Q: An aspartate sits on one of the target's helices, a negative charge beside a patch of hydrophobic side chains. What protein is this, and what faces it?

A: The target is the Hica protein from Desulfolutivibrio sp., and the binder is a nanobody. Every structure here is a prediction, and every change in binding is a computer's assessment of it, with nothing measured.

Q: These are the sequences, numbered sequentially without an antibody scheme.

Target: MNRKHTRTLGEIFTKPTRASIRFDDAVGLFSALGGTVTQRAGSRVAFILAGKVLVLHRPHPSPVMDKGAVEDMRVFLSLCGINP

Starting nanobody: EVQLVESGGGLVQAGGSLRLFCAASGFTSSGRLVAWLRQAPGKRREWVALILSGGDTDYADSVKDRFTISRDNAKNTVSLQMNSLKPEDTAIYFCARMDDSLKLLWGQGTQVTVSS

Predicted structure:
Amino acid sequence: MNRKHTRTLGEIFTKPTRASIRFDDAVGLFSALGGTVTQRAGSRVAFILAGKVLVLHRPHPSPVMDKGAVEDMRVFLSLCGINP
Amino acid sequence: EVQLVESGGGLVQAGGSLRLFCAASGFTSSGRLVAWLRQAPGKRREWVALILSGGDTDYADSVKDRFTISRDNAKNTVSLQMNSLKPEDTAIYFCARMDDSLKLLWGQGTQVTVSS
Repeated sequence: MNRKHTRTLGEIFTKPTRASIRFDDAVGLFSALGGTVTQRAGSRVAFILAGKVLVLHRPHPSPVMDKGAVEDMRVFLSLCGINP
Repeated sequence: EVQLVESGGGLVQAGGSLRLFCAASGFTSSGRLVAWLRQAPGKRREWVALILSGGDTDYADSVKDRFTISRDNAKNTVSLQMNSLKPEDTAIYFCARMDDSLKLLWGQGTQVTVSS
């Protein structure tokens, strides 16, 4: 985990929910946590960590996650035992 | 006070069905991602199913095509329809949800016992 990954994790757990978190920064965070991120059909991206799977849609054309996706990822990370 | 209450568990024969319910109270925000987890005797708690804020669902491979998670926003409930039950599905089932303080919570659980 580098400084950028730590910042991204903190942003995911920030209230109120941010609309500025880049999807690819979340991908980098998952990889640094030992997870796997794989492309699926269409815009779907699977985040796999601790034997659990979360599927989100890659935002387009915007590079940032919508607030709902951030909140879903927050819960998923908590289910995997990851907290800031 | 924030509470989650699981219900609908019971004893059922293999091949049977049950529907579990998760009722939430005391939350100020509408439910986002909600998960069903289960814990069998002597085993770690494992995930079963997820329903995302947008309604998309995902399942553990062991229950895929047999279990269906759904949400009723009007009743603020989440349910888990379990079909074609197997003895291996025997466990305490928990629903998990994040509170407004960003803490992951679950209730006391509901026992599902599947006899052969």

How do they meet?

A: The aspartate is target D72, contacted by binder L33 in CDR1 and L52 and S53 in CDR2. Further along that helix, target V75, F76 and L79 meet hydrophobic binder residues, while CDR3 reaches the target's F13 and K15. Each mutant is compared with the parent sequence, meaning the best design so far.

Q: What does L to E at position 52 do?

A: It brings a large predicted loss. Binder L52 rests against target L54 and D72, whereas the mutant has no reliable binding pose. A longer, charged side chain may fit poorly between those neighbors.

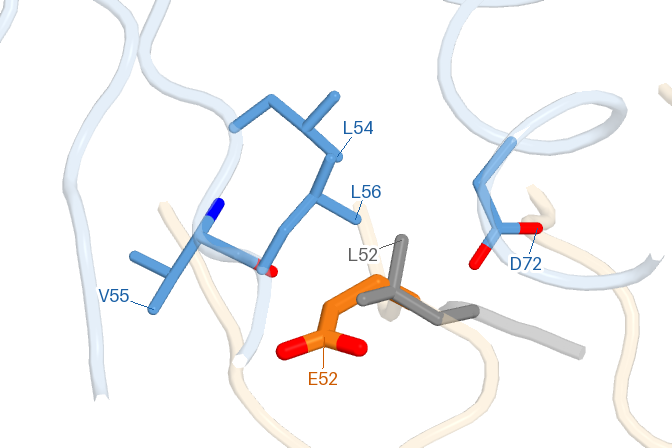
L to E at position 52 near target L54 and D72, with the old side chain gray, the new one orange and target residues blue. Only one of the repeated predictions is pictured each time, with dashes for its possible hydrogen bonds; the discussion ignores those that don't recur across predictions.

Q: And L to I at position 33 with D to Y at position 58?

A: The mutant ranks far lower. Binder L33 lies against target D72 and V75 and hydrogen bonds to D72 through its backbone; D58, in CDR2, only grazes the target's V53 to V55 strand. No dependable pose remains, and either replacement could be responsible.

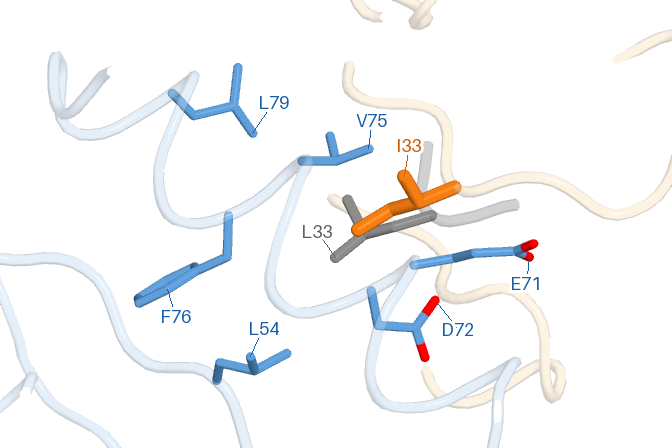
L to I at position 33, beside target D72 and V75.

Q: What about D to Y at position 58 alone?

A: That is a large predicted loss too, with no convincing pose. A bulky ring may crowd the strand that aspartate merely brushes. Since tyrosine suffices for the loss, the effect of I33 stays unknown.

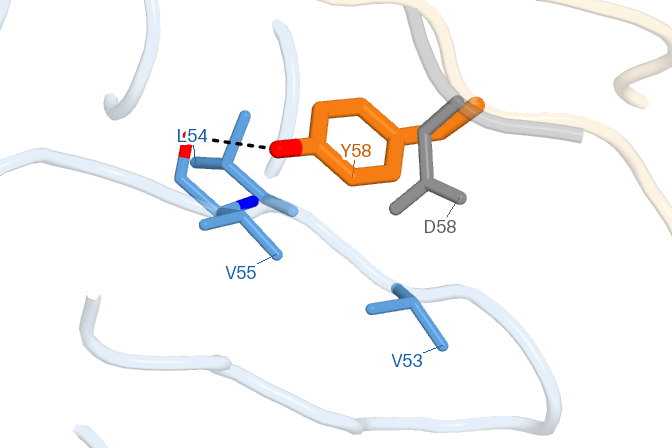
D to Y at position 58, by target V53, L54 and V55.

Q: How does L to F at position 52 fare?

A: It ranks far lower, and the complex becomes uncertain. Phenylalanine is hydrophobic like leucine, so the likely trouble is its size in the space by target L54 and D72.

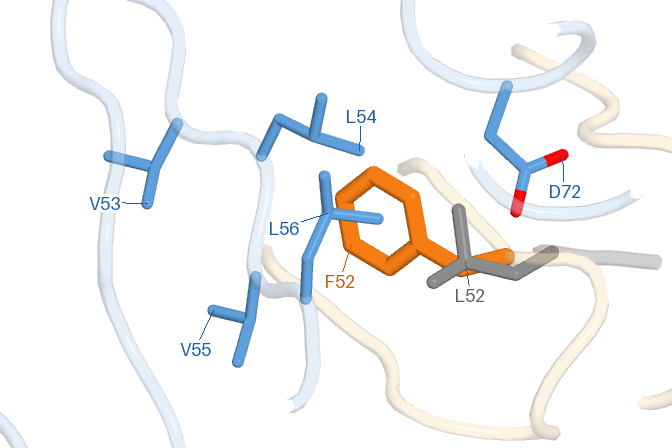
L to F at position 52, near target L54 and D72.

Q: And L to M at position 33?

A: The predicted loss is large. Methionine still touches target D72 and V75, but the backbone hydrogen bond to D72 disappears. Elsewhere, binder W47 loses its bond to the target's G51 backbone and binder L102 leaves target F13, suggesting that the whole nanobody settles differently.

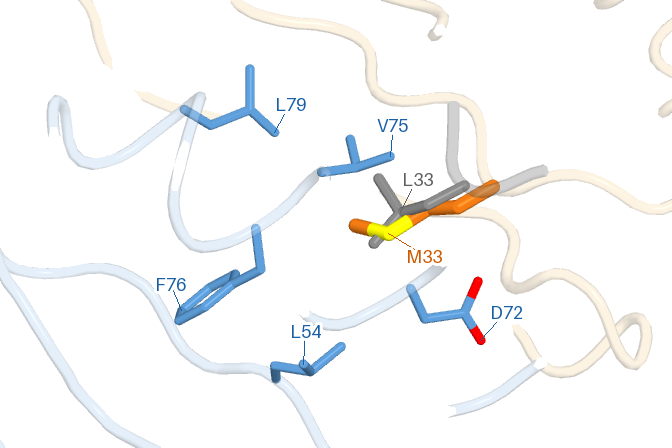
L to M at position 33, against target D72 and V75.

Q: What comes of L to N at position 102?

A: A predicted gain, making this the parent sequence. In CDR3, leucine lies against target F13, K15 and R74. Asparagine keeps touching K15 and hydrogen bonds to the F13 backbone, so a polar amide seems to suit this exposed loop.

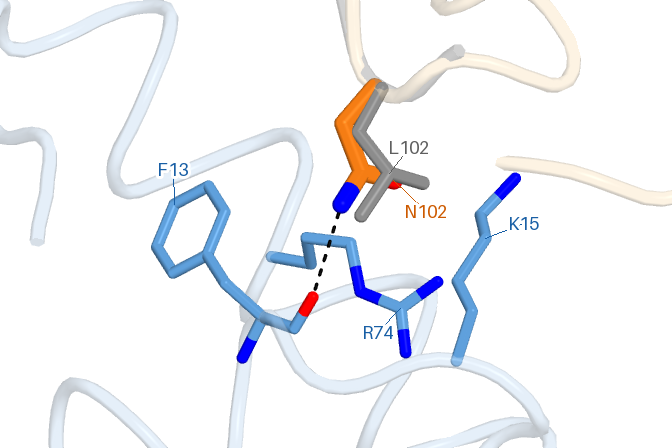
L to N at position 102, with target F13, K15 and R74.

Q: Take A to I at position 35 with L to I at position 52.

A: Together they rank far lower and leave no trustworthy pose. Binder A35 touches target L79, and L52 touches target L54 and D72. Isoleucine adds bulk at the first and branches closer to the backbone at the second; either might spoil the fit.

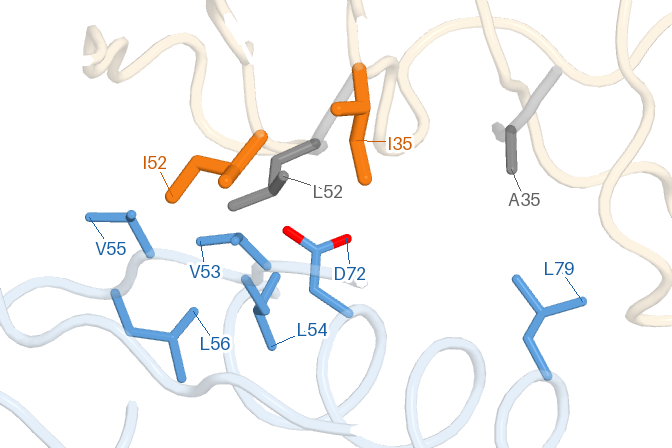
A to I at position 35 and L to I at position 52, near target L79, L54 and D72.

Q: What about S to T at position 101?

A: The ranking hardly moves, and the parent sequence stays. Both side chains only skim target K15, so the extra methyl group has little to act on.

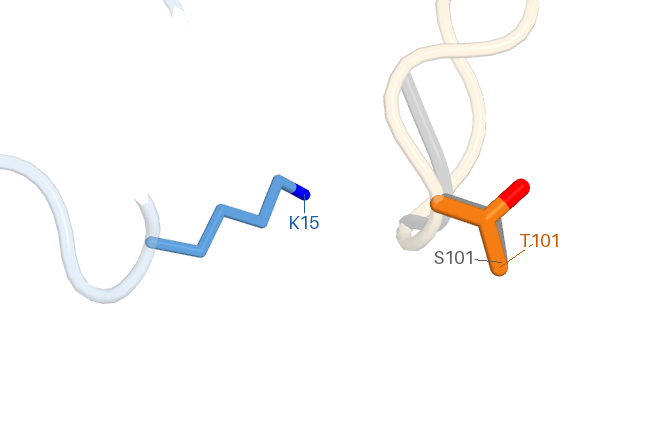
S to T at position 101, near target K15.

Q: And D to N at position 58?

A: It ranks higher and is carried forward. In the current parent sequence, D58 touches target V55 and hydrogen bonds to its backbone, and asparagine does the same. The contacts do not explain the gain, though a neutral amide may be easier to bury against a strand.

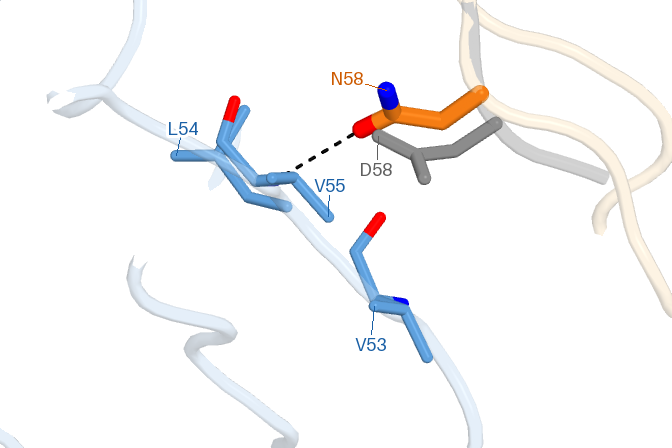
D to N at position 58, beside target V55.

Q: Suppose A to V at position 35 accompanies N to D at position 58.

A: A large predicted loss follows, without a credible pose. Restoring D58 recreates the previous parent sequence, which does have one, so valine is implicated. The space against target L79 probably favors something as small as alanine.

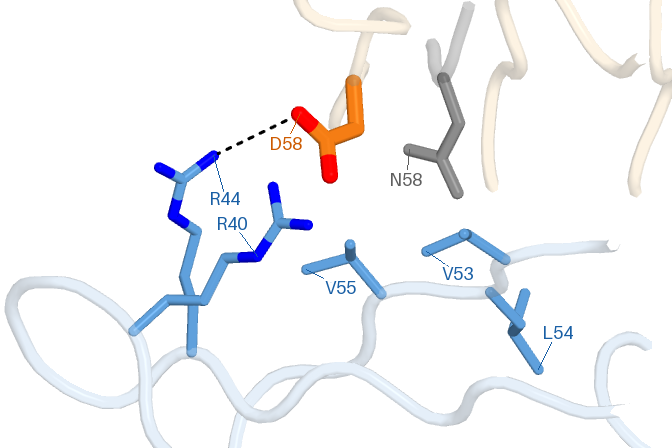
N to D at position 58, with target V53, L54 and V55.

Q: What does S to E at position 101 give?

A: Essentially no predicted change, and it is not kept. Glutamate could in principle pair with target K15, but like serine it makes only glancing contact.

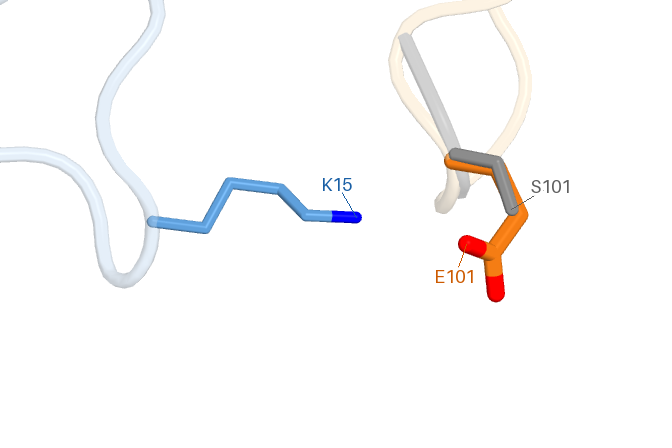
S to E at position 101, near target K15.

Q: And N to G at position 102?

A: This mutant ranks lower. In the parent sequence, N102 touches target F13 and K15, hydrogen bonding to the F13 backbone and to K15. Glycine retains only a faint contact with K15, which supports a role for the amide.

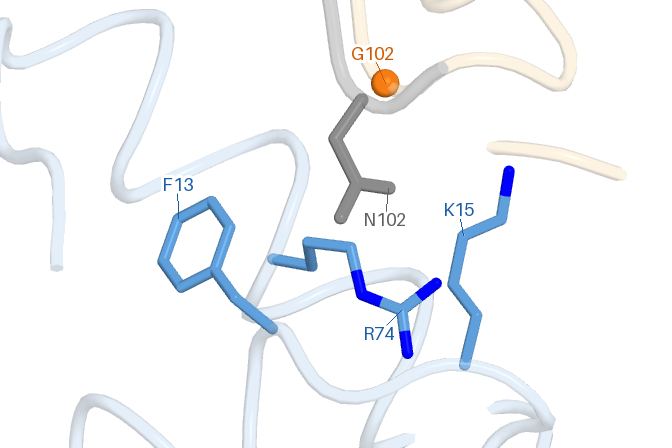
N to G at position 102, with target F13 and K15.

Q: How does L to F at position 52 behave with N58 and N102 present?

A: Again the predicted loss is large. Leucine's contacts with target L54 and D72 give way to an unresolved pose, so the changes elsewhere do not make the ring acceptable.

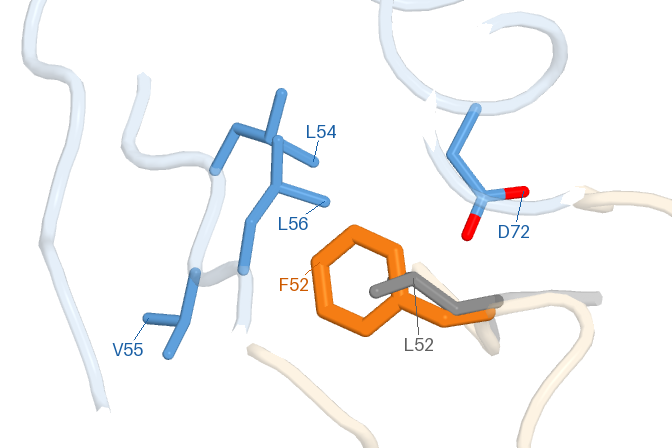
L to F at position 52, beside target L54 and D72.

Q: What about L to Y at position 52 with M to V at position 98?

A: The pair ranks far lower, with no reliable pose. Tyrosine may crowd target L54 and D72, while valine may fall short of target R74 and V75, which M98 reaches from CDR3. Their effects cannot be separated.

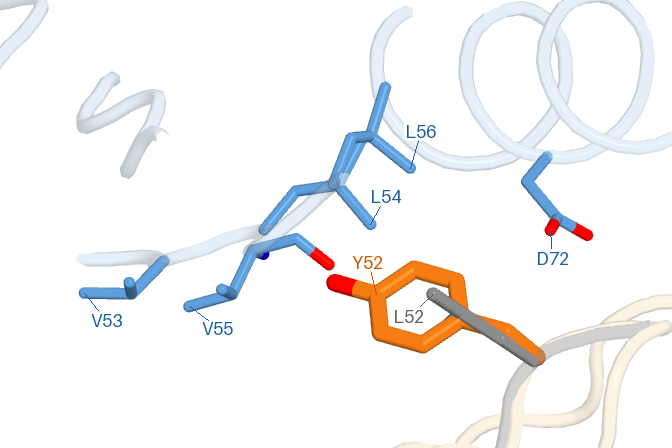
L to Y at position 52, laid onto the earlier design's pose near target L54 and D72.

Q: And S to G at position 53?

A: It ranks about level, so serine stays. Glycine gives up side-chain hydrogen bonds to target D72 and the G68 backbone but keeps its own backbone bond to D72. The hydroxyl appears dispensable.

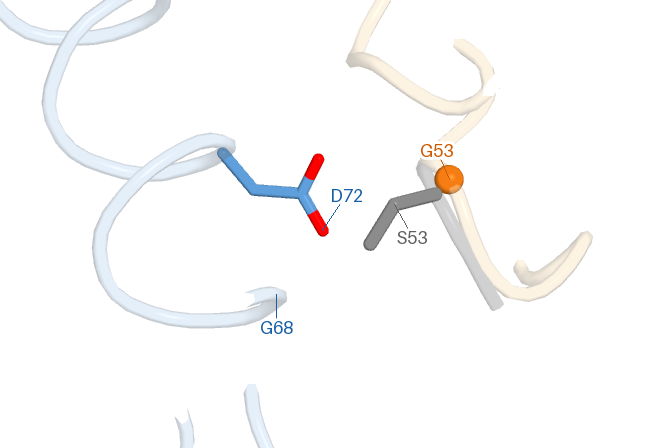
S to G at position 53, with target G68 and D72.

Q: What happens with L to D at position 52 and G to K at position 54?

A: They yield a predicted gain, and both enter the parent sequence. Binder G54 has no consistent target contact, whereas K54 forms a salt bridge with target D66. Binder D52 loses target L54 and sits against D72, despite their like charges. Binder N58 also shifts from target V55 to V53, and W47 gains contact with target G51. The salt bridge may outweigh the repulsion, but neither replacement is tested alone.

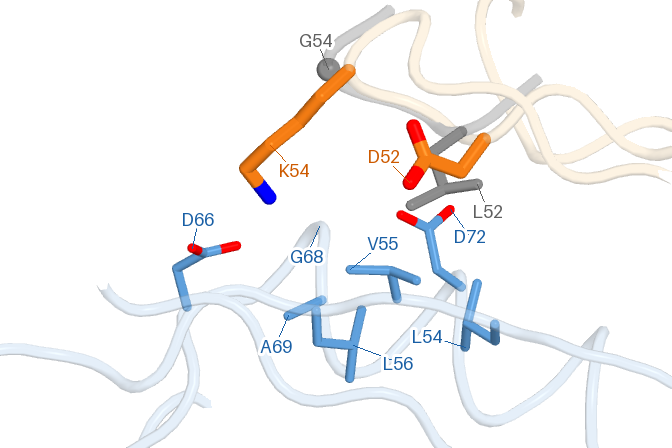
L to D at position 52 and G to K at position 54, with target L54, D66 and D72.

Q: And L to R at position 33 with S to K at position 53?

A: The mutant ranks far lower and has no settled pose. Positive charges might seem suited to target D72, but these long side chains replace leucine's packing on D72 and V75 and serine's short hydrogen bond to D72. Either may be too big.

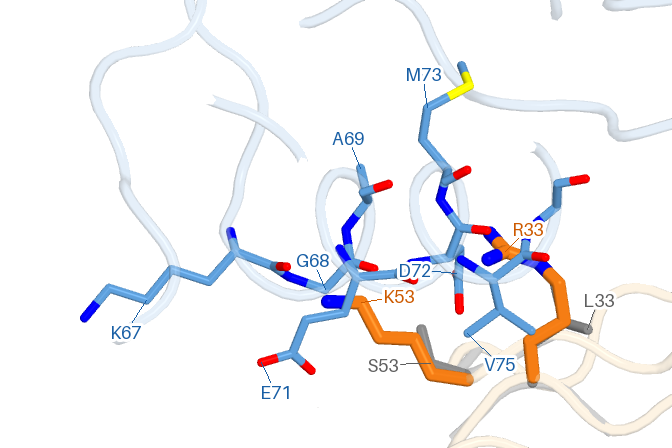
L to R at position 33 and S to K at position 53, laid onto the earlier design's pose around target D72 and V75.

Q: What about S to F at position 29 with D to L at position 52?

A: That is a large predicted loss. Position 29, in CDR1, makes no lasting target contact either way. Leucine regains target L54 and removes the repulsion with D72, and binder N58 bonds to target V55 again, but binder L50 loses target F76 and W47 loses target G51. Leucine may suit the K54 arrangement less well, or F29 may disturb its loop.

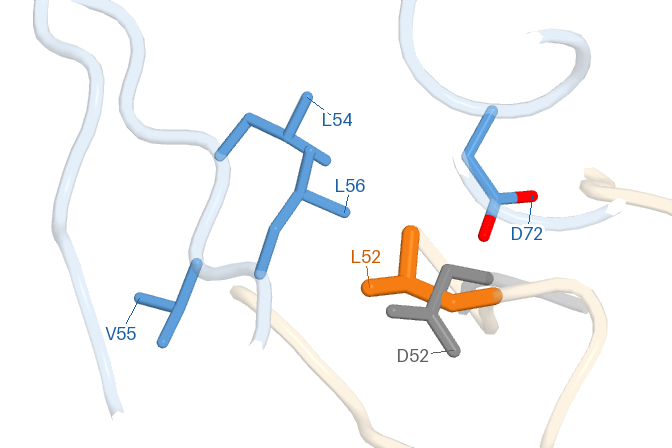
D to L at position 52, by target L54 and D72.

Q: And L to D at position 33 with D to Q at position 56?

A: They rank far lower, leaving the pose undetermined. Binder D56, in CDR2, scarcely meets target H57, while L33 covers target D72 and V75. An acid in place of that leucine is the likelier culprit, though it is not isolated.

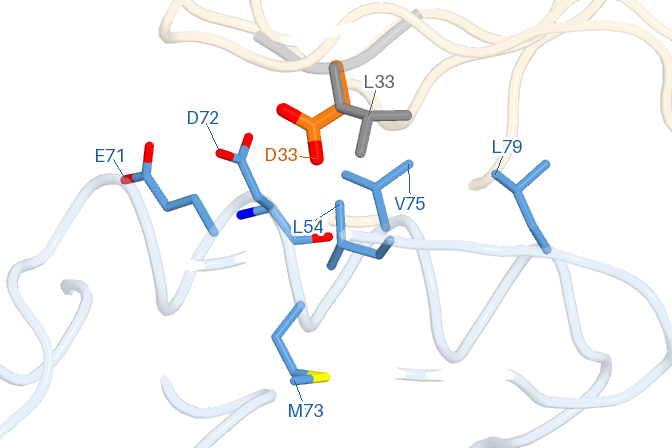
L to D at position 33, laid onto the earlier design's pose near target D72 and V75.

Q: Which design ranks highest overall?

A: The one combining L to N at position 102, D to N at position 58, L to D at position 52 and G to K at position 54. It ranks far higher than the start, with a confidently predicted interface.

Final nanobody: EVQLVESGGGLVQAGGSLRLFCAASGFTSSGRLVAWLRQAPGKRREWVALIDSKGDTNYADSVKDRFTISRDNAKNTVSLQMNSLKPEDTAIYFCARMDDSNKLLWGQGTQVTVSS

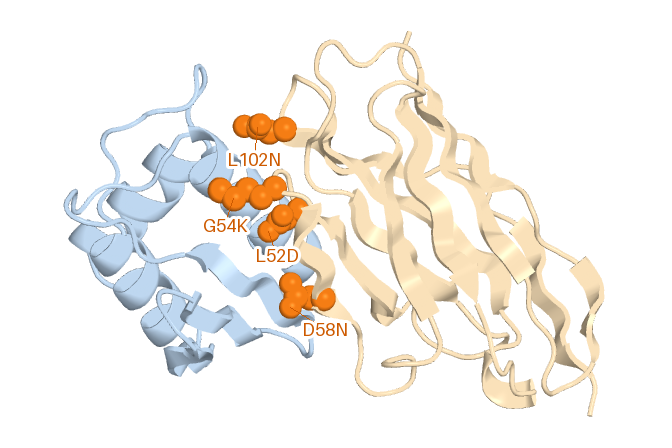
The final complex, with the target pale blue, the binder pale orange and side chains that differ from the start as orange spheres.

Q: What does this target want from a binder?

A: The predictions favor hydrophobic cover along the target helix: binder L33 on D72 and V75, M98 on R74 and V75, L50 on F76, and a small A35 with L104 on L79. Framework W47 covers target G51 to V53. Of these, only positions 33 and 35 are probed individually.

Around that core, they favor polar partners: asparagine at binder position 102 for the target's F13 backbone, asparagine at 58 along the strand, and a small residue at 53 whose backbone bonds to target D72. Lysine at 54, reaching target D66, is favored together with a compact aspartate at 52. Position 101 appears tolerant.

They disfavor rings at binder positions 52 and 58, glutamate at 52, extra bulk at 35 and glycine at 102. Every mutant that replaces binder L33 ranks far lower, so the predictions favor keeping that leucine.